# Mutations in a minibinder designed against a Flavobacteriaceae lipocalin family protein

Target, a lipocalin family protein from Flavobacteriaceae: MYLCLMVAVMPFLSCSSDDDDNGDDPITAEWKLTAEKEVVNGEEVDLNISNCRKNSSLQFYGDGMAVVANYSDPEPDDTVTCKFDGSYEGTWENRGNNTYAIKDENGEERTGEFTFEDNKMTVRYSGDDGVIISIYTMVEDY

Starting binder: SMTAAEIIEANPEIFASVTQYFVKKGKAEWAAAGGKGEPSPGEMAAIEAEARRKATKILEYMYELRLRRAEERGLPFRQ

Predicted starting complex, target first:
């Protein structure tokens, strides 16, 4: 009787391997945008970003879920303090060599170089207009 | 845990911002469905009610994600 239960449980334990748990990855946190820079002629130049945009966040979870929430300055006739531009869910993957990919709900993928130091996450995206560096600070108090 | 009303009361600026987002989307959907000019007072009331319902769901979801994040890190959840 106990032997039958052991046999039934063993396959489930095998299926419960931690394939969907990425909790050890340094990316798994909530991150708030604090600075941006542009690379111009090989040099990093600080960009002005609004206080409203600094409410923007990236969240990465151990099961591979990613959540993006964006804010910007309000339109002139808005009554809100900051404009919410949407919240998007997707997935993330560590591709090694400091490369991470984020796929949106449509399966469209962006990759970037993510580095981590202390409570900061630095993200480098290369695009048609050059390299943008976004600096995020970890949210540590919930 | 927190009720929807408590979450909204704790996050009034976020709720306002998210509600505006859904009001603007609701007006755009109304226009795409054949609406002309401005919505009537009754149409606007319906758009605004739906926007508040959707914004409430978004804030509830954000709260649930914060609880999930706290559990993953072994931290007590605080709002």
């Amino acid at each position: 009787m106990y032997l039958c239960l052991m046999v039934a449980v063993m396959p489930f334990l095998s299926c419960s391997s931690d394939d969907d748990d990425n909790g050890d990855d340094p990316i798994t946190a909530e991150w708030k945008l604090t600075a941006e820079k542009e690379v111009v002629n090989g040099e990093e130049v600080d960009l002005n970003i609004s206080n409203c945009r600094k409410n923007s966040s990236l969240q990465f979870y151990g099961d591979g879920m990613a959540v993006v929430a964006n804010y910007s300055d309000p339109e002139p006739d808005d009554t809100v303090t900051c404009k919410f531009d949407g919240s998007y869910e997707g997935t993330w993957e560590n591709r090694g060599n400091n490369t991470y990919a984020i796929k949106d709900e449509n399966g469209e993928e962006r990759t970037g170089e993510f580095t981590f130091e202390d409570n900061k996450m630095t993200v480098r995206y290369s695009g048609d207009d050059g390299v943008i560096i976004s600096i995020y600070t970890m949210v540590e108090d919930y | 845990s927190m009720t929807a009303a408590e979450i909204i009361e704790a996050n009034p600026e976020i709720f306002a911002s998210v509600t505006q987002y859904f009001v603007k989307k609701g007006k755009a959907e109304w226009a795409a469905a054949g609406g002309k000019g401005e919505p009537s007072p009754g149409e606007m009331a319906a758009i605004e009610a739906e926007a508040r319902r959707k914004a409430t769901k978004i804030l509830e979801y954000m709260y649930e994600l914060r609880l999930r994040r706290a559990e993953e890190r072994g931290l007590p959840f605080r709002q």

All structures, and all gains, losses and neutral effects described here, were computed rather than measured.

## The binder's tail and helix 2

The first mutant carried R78Q in the binder's C-terminal tail, where Arg78 formed a backbone-to-backbone hydrogen bond with target Tyr142. It ranked level with the starting design, which remained the baseline. Gln78 lay against Tyr142 without that bond, suggesting that neither the bond nor the positive charge was essential.

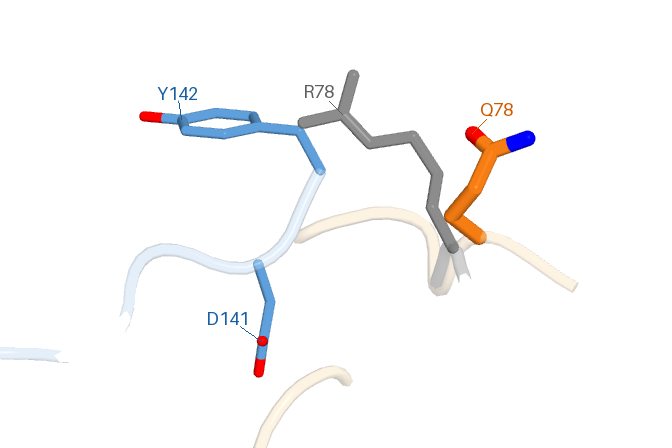
R78Q beside target Asp141 and Tyr142, with the old side chain in gray, the new one in orange and target residues in blue. Each close-up shows one of several predicted models, with close polar atoms joined by dashes; the text follows the consensus of the predictions, so the two can differ.

S17I replaced a helix 2 serine that hydrogen-bonded to the backbone of target Cys82. The mutation was predicted to impair binding and was dropped. Ile17 touched target Tyr71, Cys82, Lys83 and Phe84, but its hydrogen bond was gone, and binder Gln20 and Met62 lost hold of target Asp78 and Phe84, respectively. A small polar residue may fit here better than a branched hydrophobe that disturbs its neighbors.

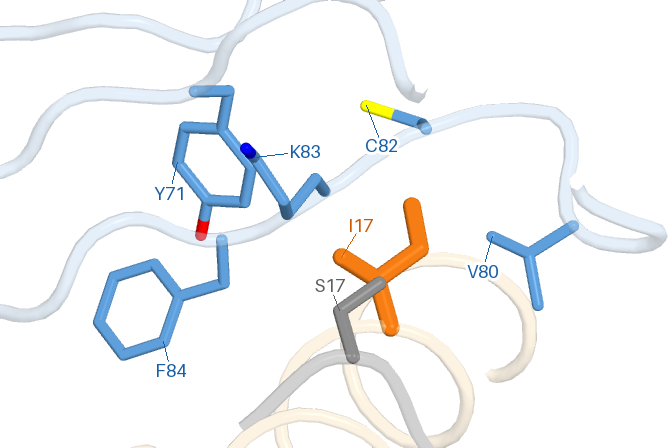
S17I with target Tyr71, Val80, Cys82, Lys83 and Phe84.

Y21K and R68Y were tested together. Binder Tyr21 lay across target Phe84, Asp85 and Gly86, while Arg68, in helix 3, rested on target Tyr61 and formed a salt bridge with Asp63. The mutant scored far below the baseline and was discarded. It could not be placed reliably on the target. Losing the aromatic ring, the salt bridge or both could have been responsible.

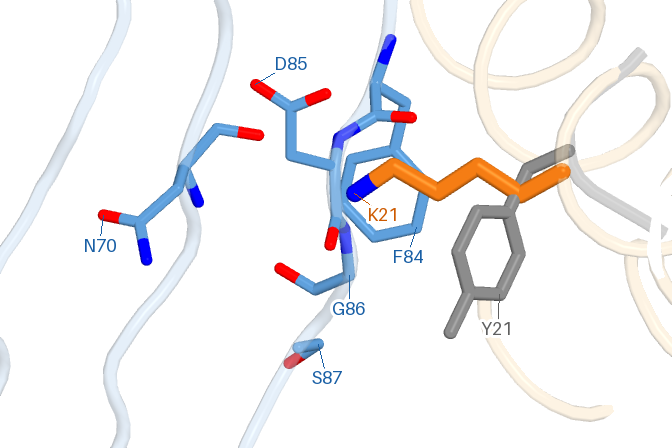
Y21K overlaid on the baseline pose, with target Phe84, Asp85 and Gly86.

The next mutant combined Q20A with R66Y. Binder Gln20 hydrogen-bonded to target Asp78 and touched Val80, whereas Arg66 only grazed target Glu30 and Tyr142. A large predicted loss left the baseline unchanged. Ala20 scarcely reached Val80, Tyr66 met Tyr142, and the binder shifted, losing the Met62 contact with target Phe84 and the Leu65 backbone hydrogen bond to target Tyr61. Either a missing polar anchor or an added bulky ring might have caused the movement.

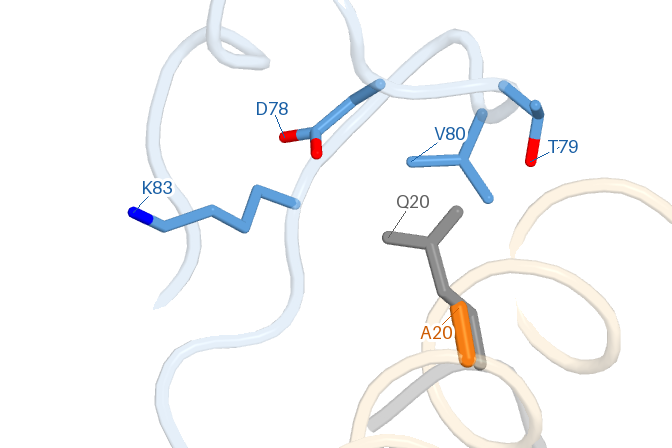
Q20A with target Asp78, Thr79, Val80 and Lys83.

## Helix 3 and its neighbors

Y61R changed the binder's Tyr61, which lay against target Glu89 and hydrogen-bonded to it. This mutant ranked better and became the baseline. Arg61 stayed against Glu89 and formed a salt bridge, so charge pairing probably suited this carboxylate better than a neutral hydroxyl did. Binder Arg69 and Arg73 also gained hydrogen bonds to the backbone of target Ala29 and Val139, respectively, although Met62 left target Phe84.

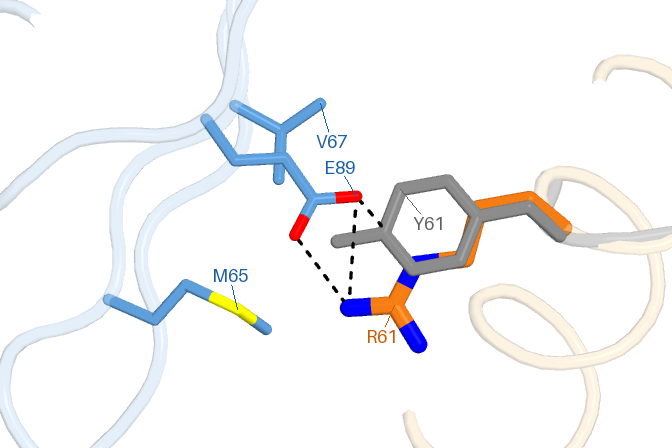
Y61R with target Met65, Val67 and Glu89.

R69M and R73M then replaced both of those arginines. Arg69 had bonded to the backbone of target Ala29 and Phe60 and touched Ala29, Tyr61 and Tyr142, while Arg73 had bonded to the Val139 backbone. The pair gave a predicted gain and was carried forward with Y61R as the new baseline.

Met69 nestled among target Ala29, Glu30, Gln59, Tyr61 and Tyr142, and Met73 met Ala29, Met138 and Tyr142. Elsewhere, binder Met62 regained target Phe84, Arg66 formed a salt bridge with Glu30, and Ala70 reached Tyr142. Flexible nonpolar side chains plausibly covered this largely hydrophobic patch without the cost of burying charge, though the two contributions could not be separated.

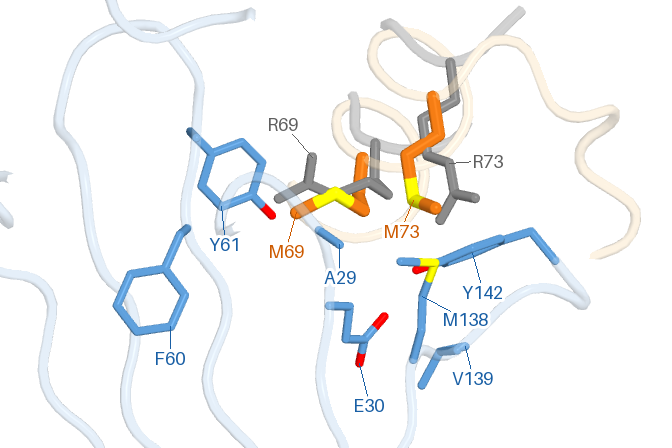
R69M and R73M with target Ala29, Glu30, Tyr61, Met138 and Tyr142.

Y21N was paired with L65V. Binder Tyr21 covered target Phe84 to Gly86, and Leu65 touched target Tyr61 and Val67 while its backbone hydrogen-bonded to that tyrosine. By the model, the mutant was much less likely to bind, and it was set aside. No dependable binding geometry emerged. Both side chains were smaller, and valine is less favorable in a helix, but this pair alone could not show which change mattered.

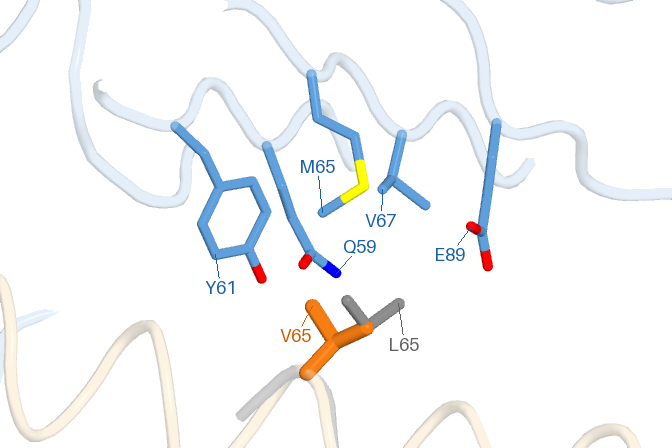
L65V overlaid on the baseline pose, with target Tyr61, Met65 and Val67.

R66I and R68L altered binder Arg66, which paired with target Glu30 and touched Tyr142, and Arg68, which paired with target Asp63 and touched Tyr61. The mutant ranked far worse and was not retained. Its position on the target was uncertain, perhaps because neither hydrophobic replacement could compensate the acidic group facing it.

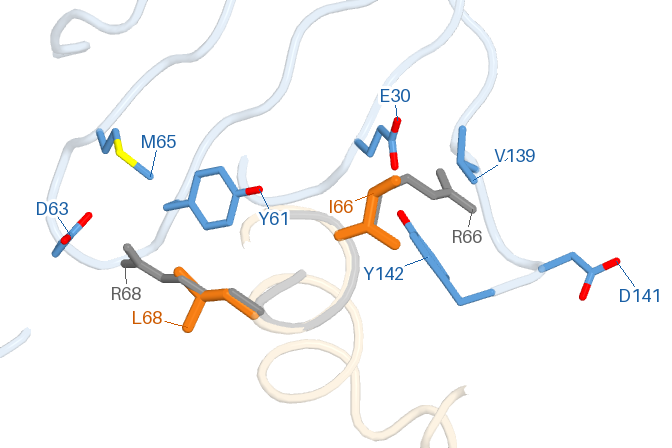
R66I and R68L overlaid on the baseline pose, with target Glu30, Tyr61, Asp63 and Tyr142.

R66L changed only the arginine that contacted target Glu30 and Tyr142. The predicted effect was neutral, and the baseline stood. Leu66 kept the Tyr142 contact, so the Glu30 salt bridge appeared dispensable. This cast suspicion on R68L in the preceding mutant, although the β-branched isoleucine at position 66 might also have been harmful.

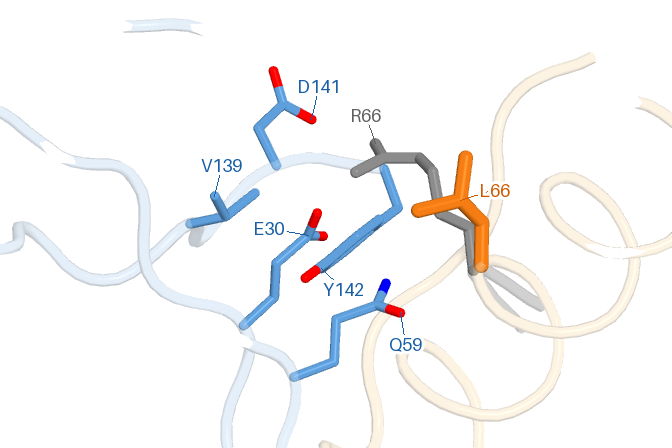
R66L with target Glu30, Gln59 and Tyr142.

Another mutant joined R61E to R68Y, replacing the binder's salt-bridge partners for target Glu89 and Asp63; Arg68 also touched target Tyr61. It scored below the baseline and was dropped. Glu61 found no stable partner, and Tyr68 kept only the Tyr61 contact. Binder Met69 lost target Glu30 and Gln59, and Glu72 no longer rested on target Tyr61. Removing positive charges from this acidic surface was a likely cause, possibly compounded by repulsion between binder Glu61 and target Glu89.

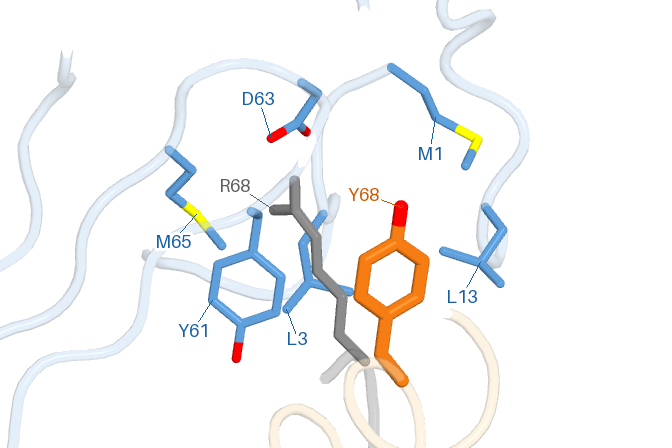
R68Y with target Tyr61, Asp63 and Met65.

L65F and E72R changed the binder on either side of its contact with target Tyr61. Leu65 touched that ring and target Val67, while Glu72 touched the ring and hydrogen-bonded to the Gly62 backbone. The pair was predicted to impair binding severely and was rejected.

In a displaced pose, Phe65 contacted target Ala29, Glu30 and Gln59 to Tyr61, and Arg72 bonded to target Gly23 and Thr28. Binder Arg68 lost its salt bridge to target Asp63, and Arg66 approached the like-charged target Lys32. The larger ring or the reversed charge may have pushed the helix out of register, which the new contacts did not offset.

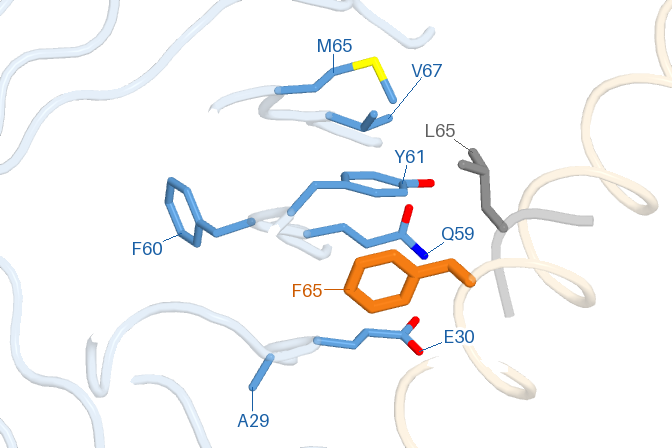
L65F with target Ala29, Glu30, Gln59, Phe60, Tyr61 and Val67.

## Helix 2 and the loop after helix 3

Y21N was next tested alone, replacing the binder ring that lay over target Phe84 to Gly86. The result was a large predicted loss, and the baseline was kept. Again the binder had no well-defined placement, probably because a short amide could not cover this stretch of strand. Y21N was thus sufficient to explain the outcome of its pairing with L65V, leaving the effect of valine unknown.

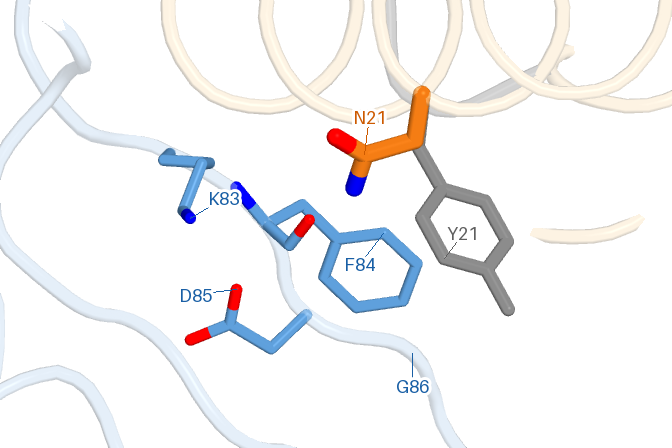
Y21N overlaid on the baseline pose, with target Lys83, Phe84, Asp85 and Gly86.

L75R was combined with R78Q. Binder Leu75 touched target Glu140 and Tyr142, and Arg78 lay against Tyr142 with a hydrogen bond between their backbones. The mutant ranked about even with the baseline and did not replace it. Arg75 formed a salt bridge with Glu140, both new residues touched Tyr142, and the backbone bond survived. A charge pair at this edge may have been too exposed to add much.

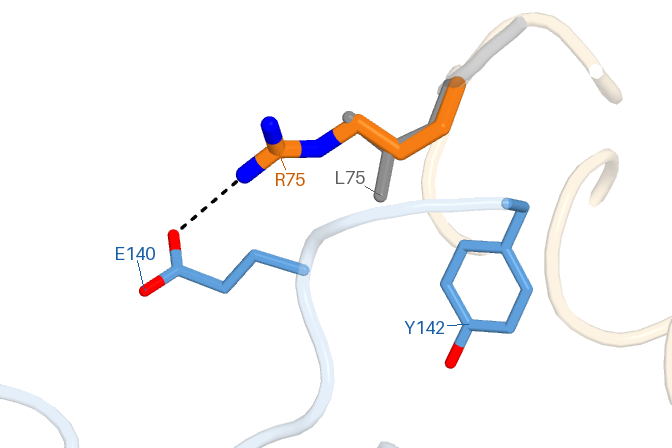
L75R with target Glu140 and Tyr142.

E13D and Y21H changed binder Glu13, which only brushed target Thr81, and Tyr21, which covered target Phe84 to Gly86. Predicted binding was essentially unchanged, so the baseline remained. Asp13 was still marginal to the interface, while His21 lay against Phe84 and hydrogen-bonded to its backbone. Histidine apparently preserved what asparagine could not, a flat aromatic face.

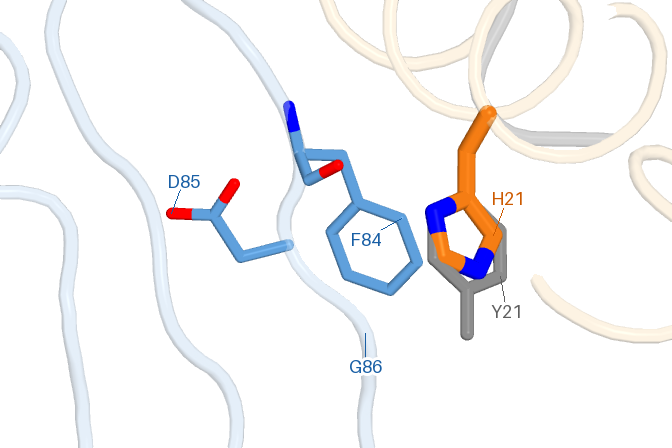
Y21H with target Phe84, Asp85 and Gly86.

Y21E put a carboxylate in place of the same ring over target Phe84 to Gly86. This mutant was far less likely to bind, by the model, and was discarded. Glu21 formed a salt bridge with target Lys83 but sat near the like-charged Asp78, and the ring's contacts were gone. Binder Ser17 gained a bond to the target Phe84 backbone, while Met69 lost target Glu30. Loss of the ring fitted every result at position 21, with repulsion a possible extra penalty here.

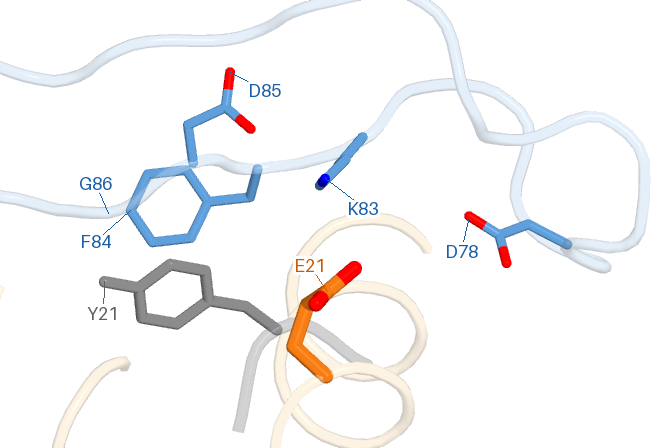
Y21E with target Asp78, Lys83, Phe84, Asp85 and Gly86.

K24R and L75R replaced binder Lys24, which formed a salt bridge with target Asp78, and Leu75, which touched target Glu140 and Tyr142. The mutant scored on a par with the baseline and was not adopted. Arg24 left Asp78 to touch target Lys83 and bond to the Phe84 backbone, and binder Gln20 stopped resting on Asp78. Arg75 kept the leucine's contacts and added a salt bridge and a hydrogen bond to Glu140. These exchanges may have canceled out, or each may have mattered little.

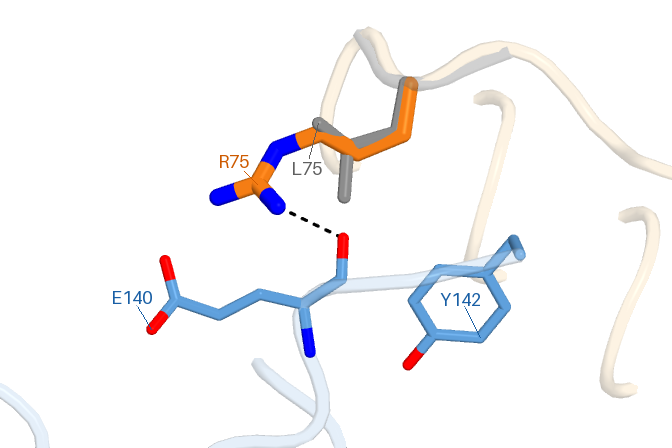
L75R with target Glu140 and Tyr142, in the mutant also carrying K24R.

## The resulting interface

The best design carried Y61R, R69M and R73M. It ranked far better than the start, and its interface was predicted with confidence.

Best binder: SMTAAEIIEANPEIFASVTQYFVKKGKAEWAAAGGKGEPSPGEMAAIEAEARRKATKILERMYELRLRMAEEMGLPFRQ

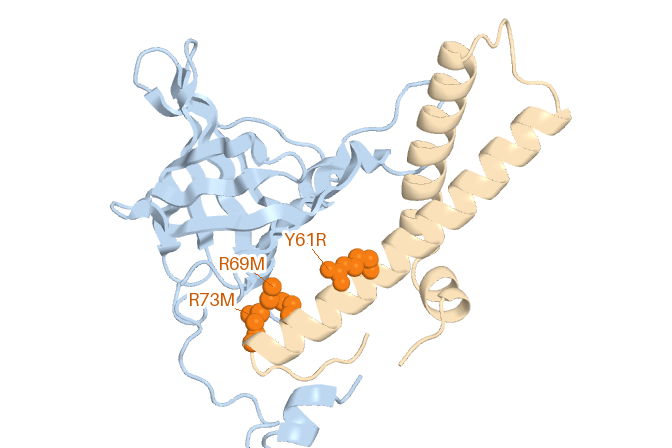
The whole final complex, with the target in pale blue, the binder in pale orange and the side chains that differ from the start as orange spheres.

On helix 2, the predictions favored an aromatic ring at binder position 21, tyrosine or histidine, against target Phe84, and a small hydrogen-bonding residue at 17 beside target Cys82. On helix 3, they favored arginine at 61 opposite target Glu89 and the methionine pair at 69 and 73 over target Ala29, Tyr61, Met138 and Tyr142. Keeping binder Gln20, Leu65, Arg68 and Glu72 also appeared prudent, although each was changed only alongside another mutation.

Binder positions 13, 24, 75 and 78 tolerated the substitutions tried, as did 66 with leucine, and an added salt bridge to target Glu140 brought no predicted benefit. The changes to avoid were isoleucine at 17, nonaromatic polar or charged residues at 21, and combinations that displaced the binder or removed the positive charge facing target Asp63.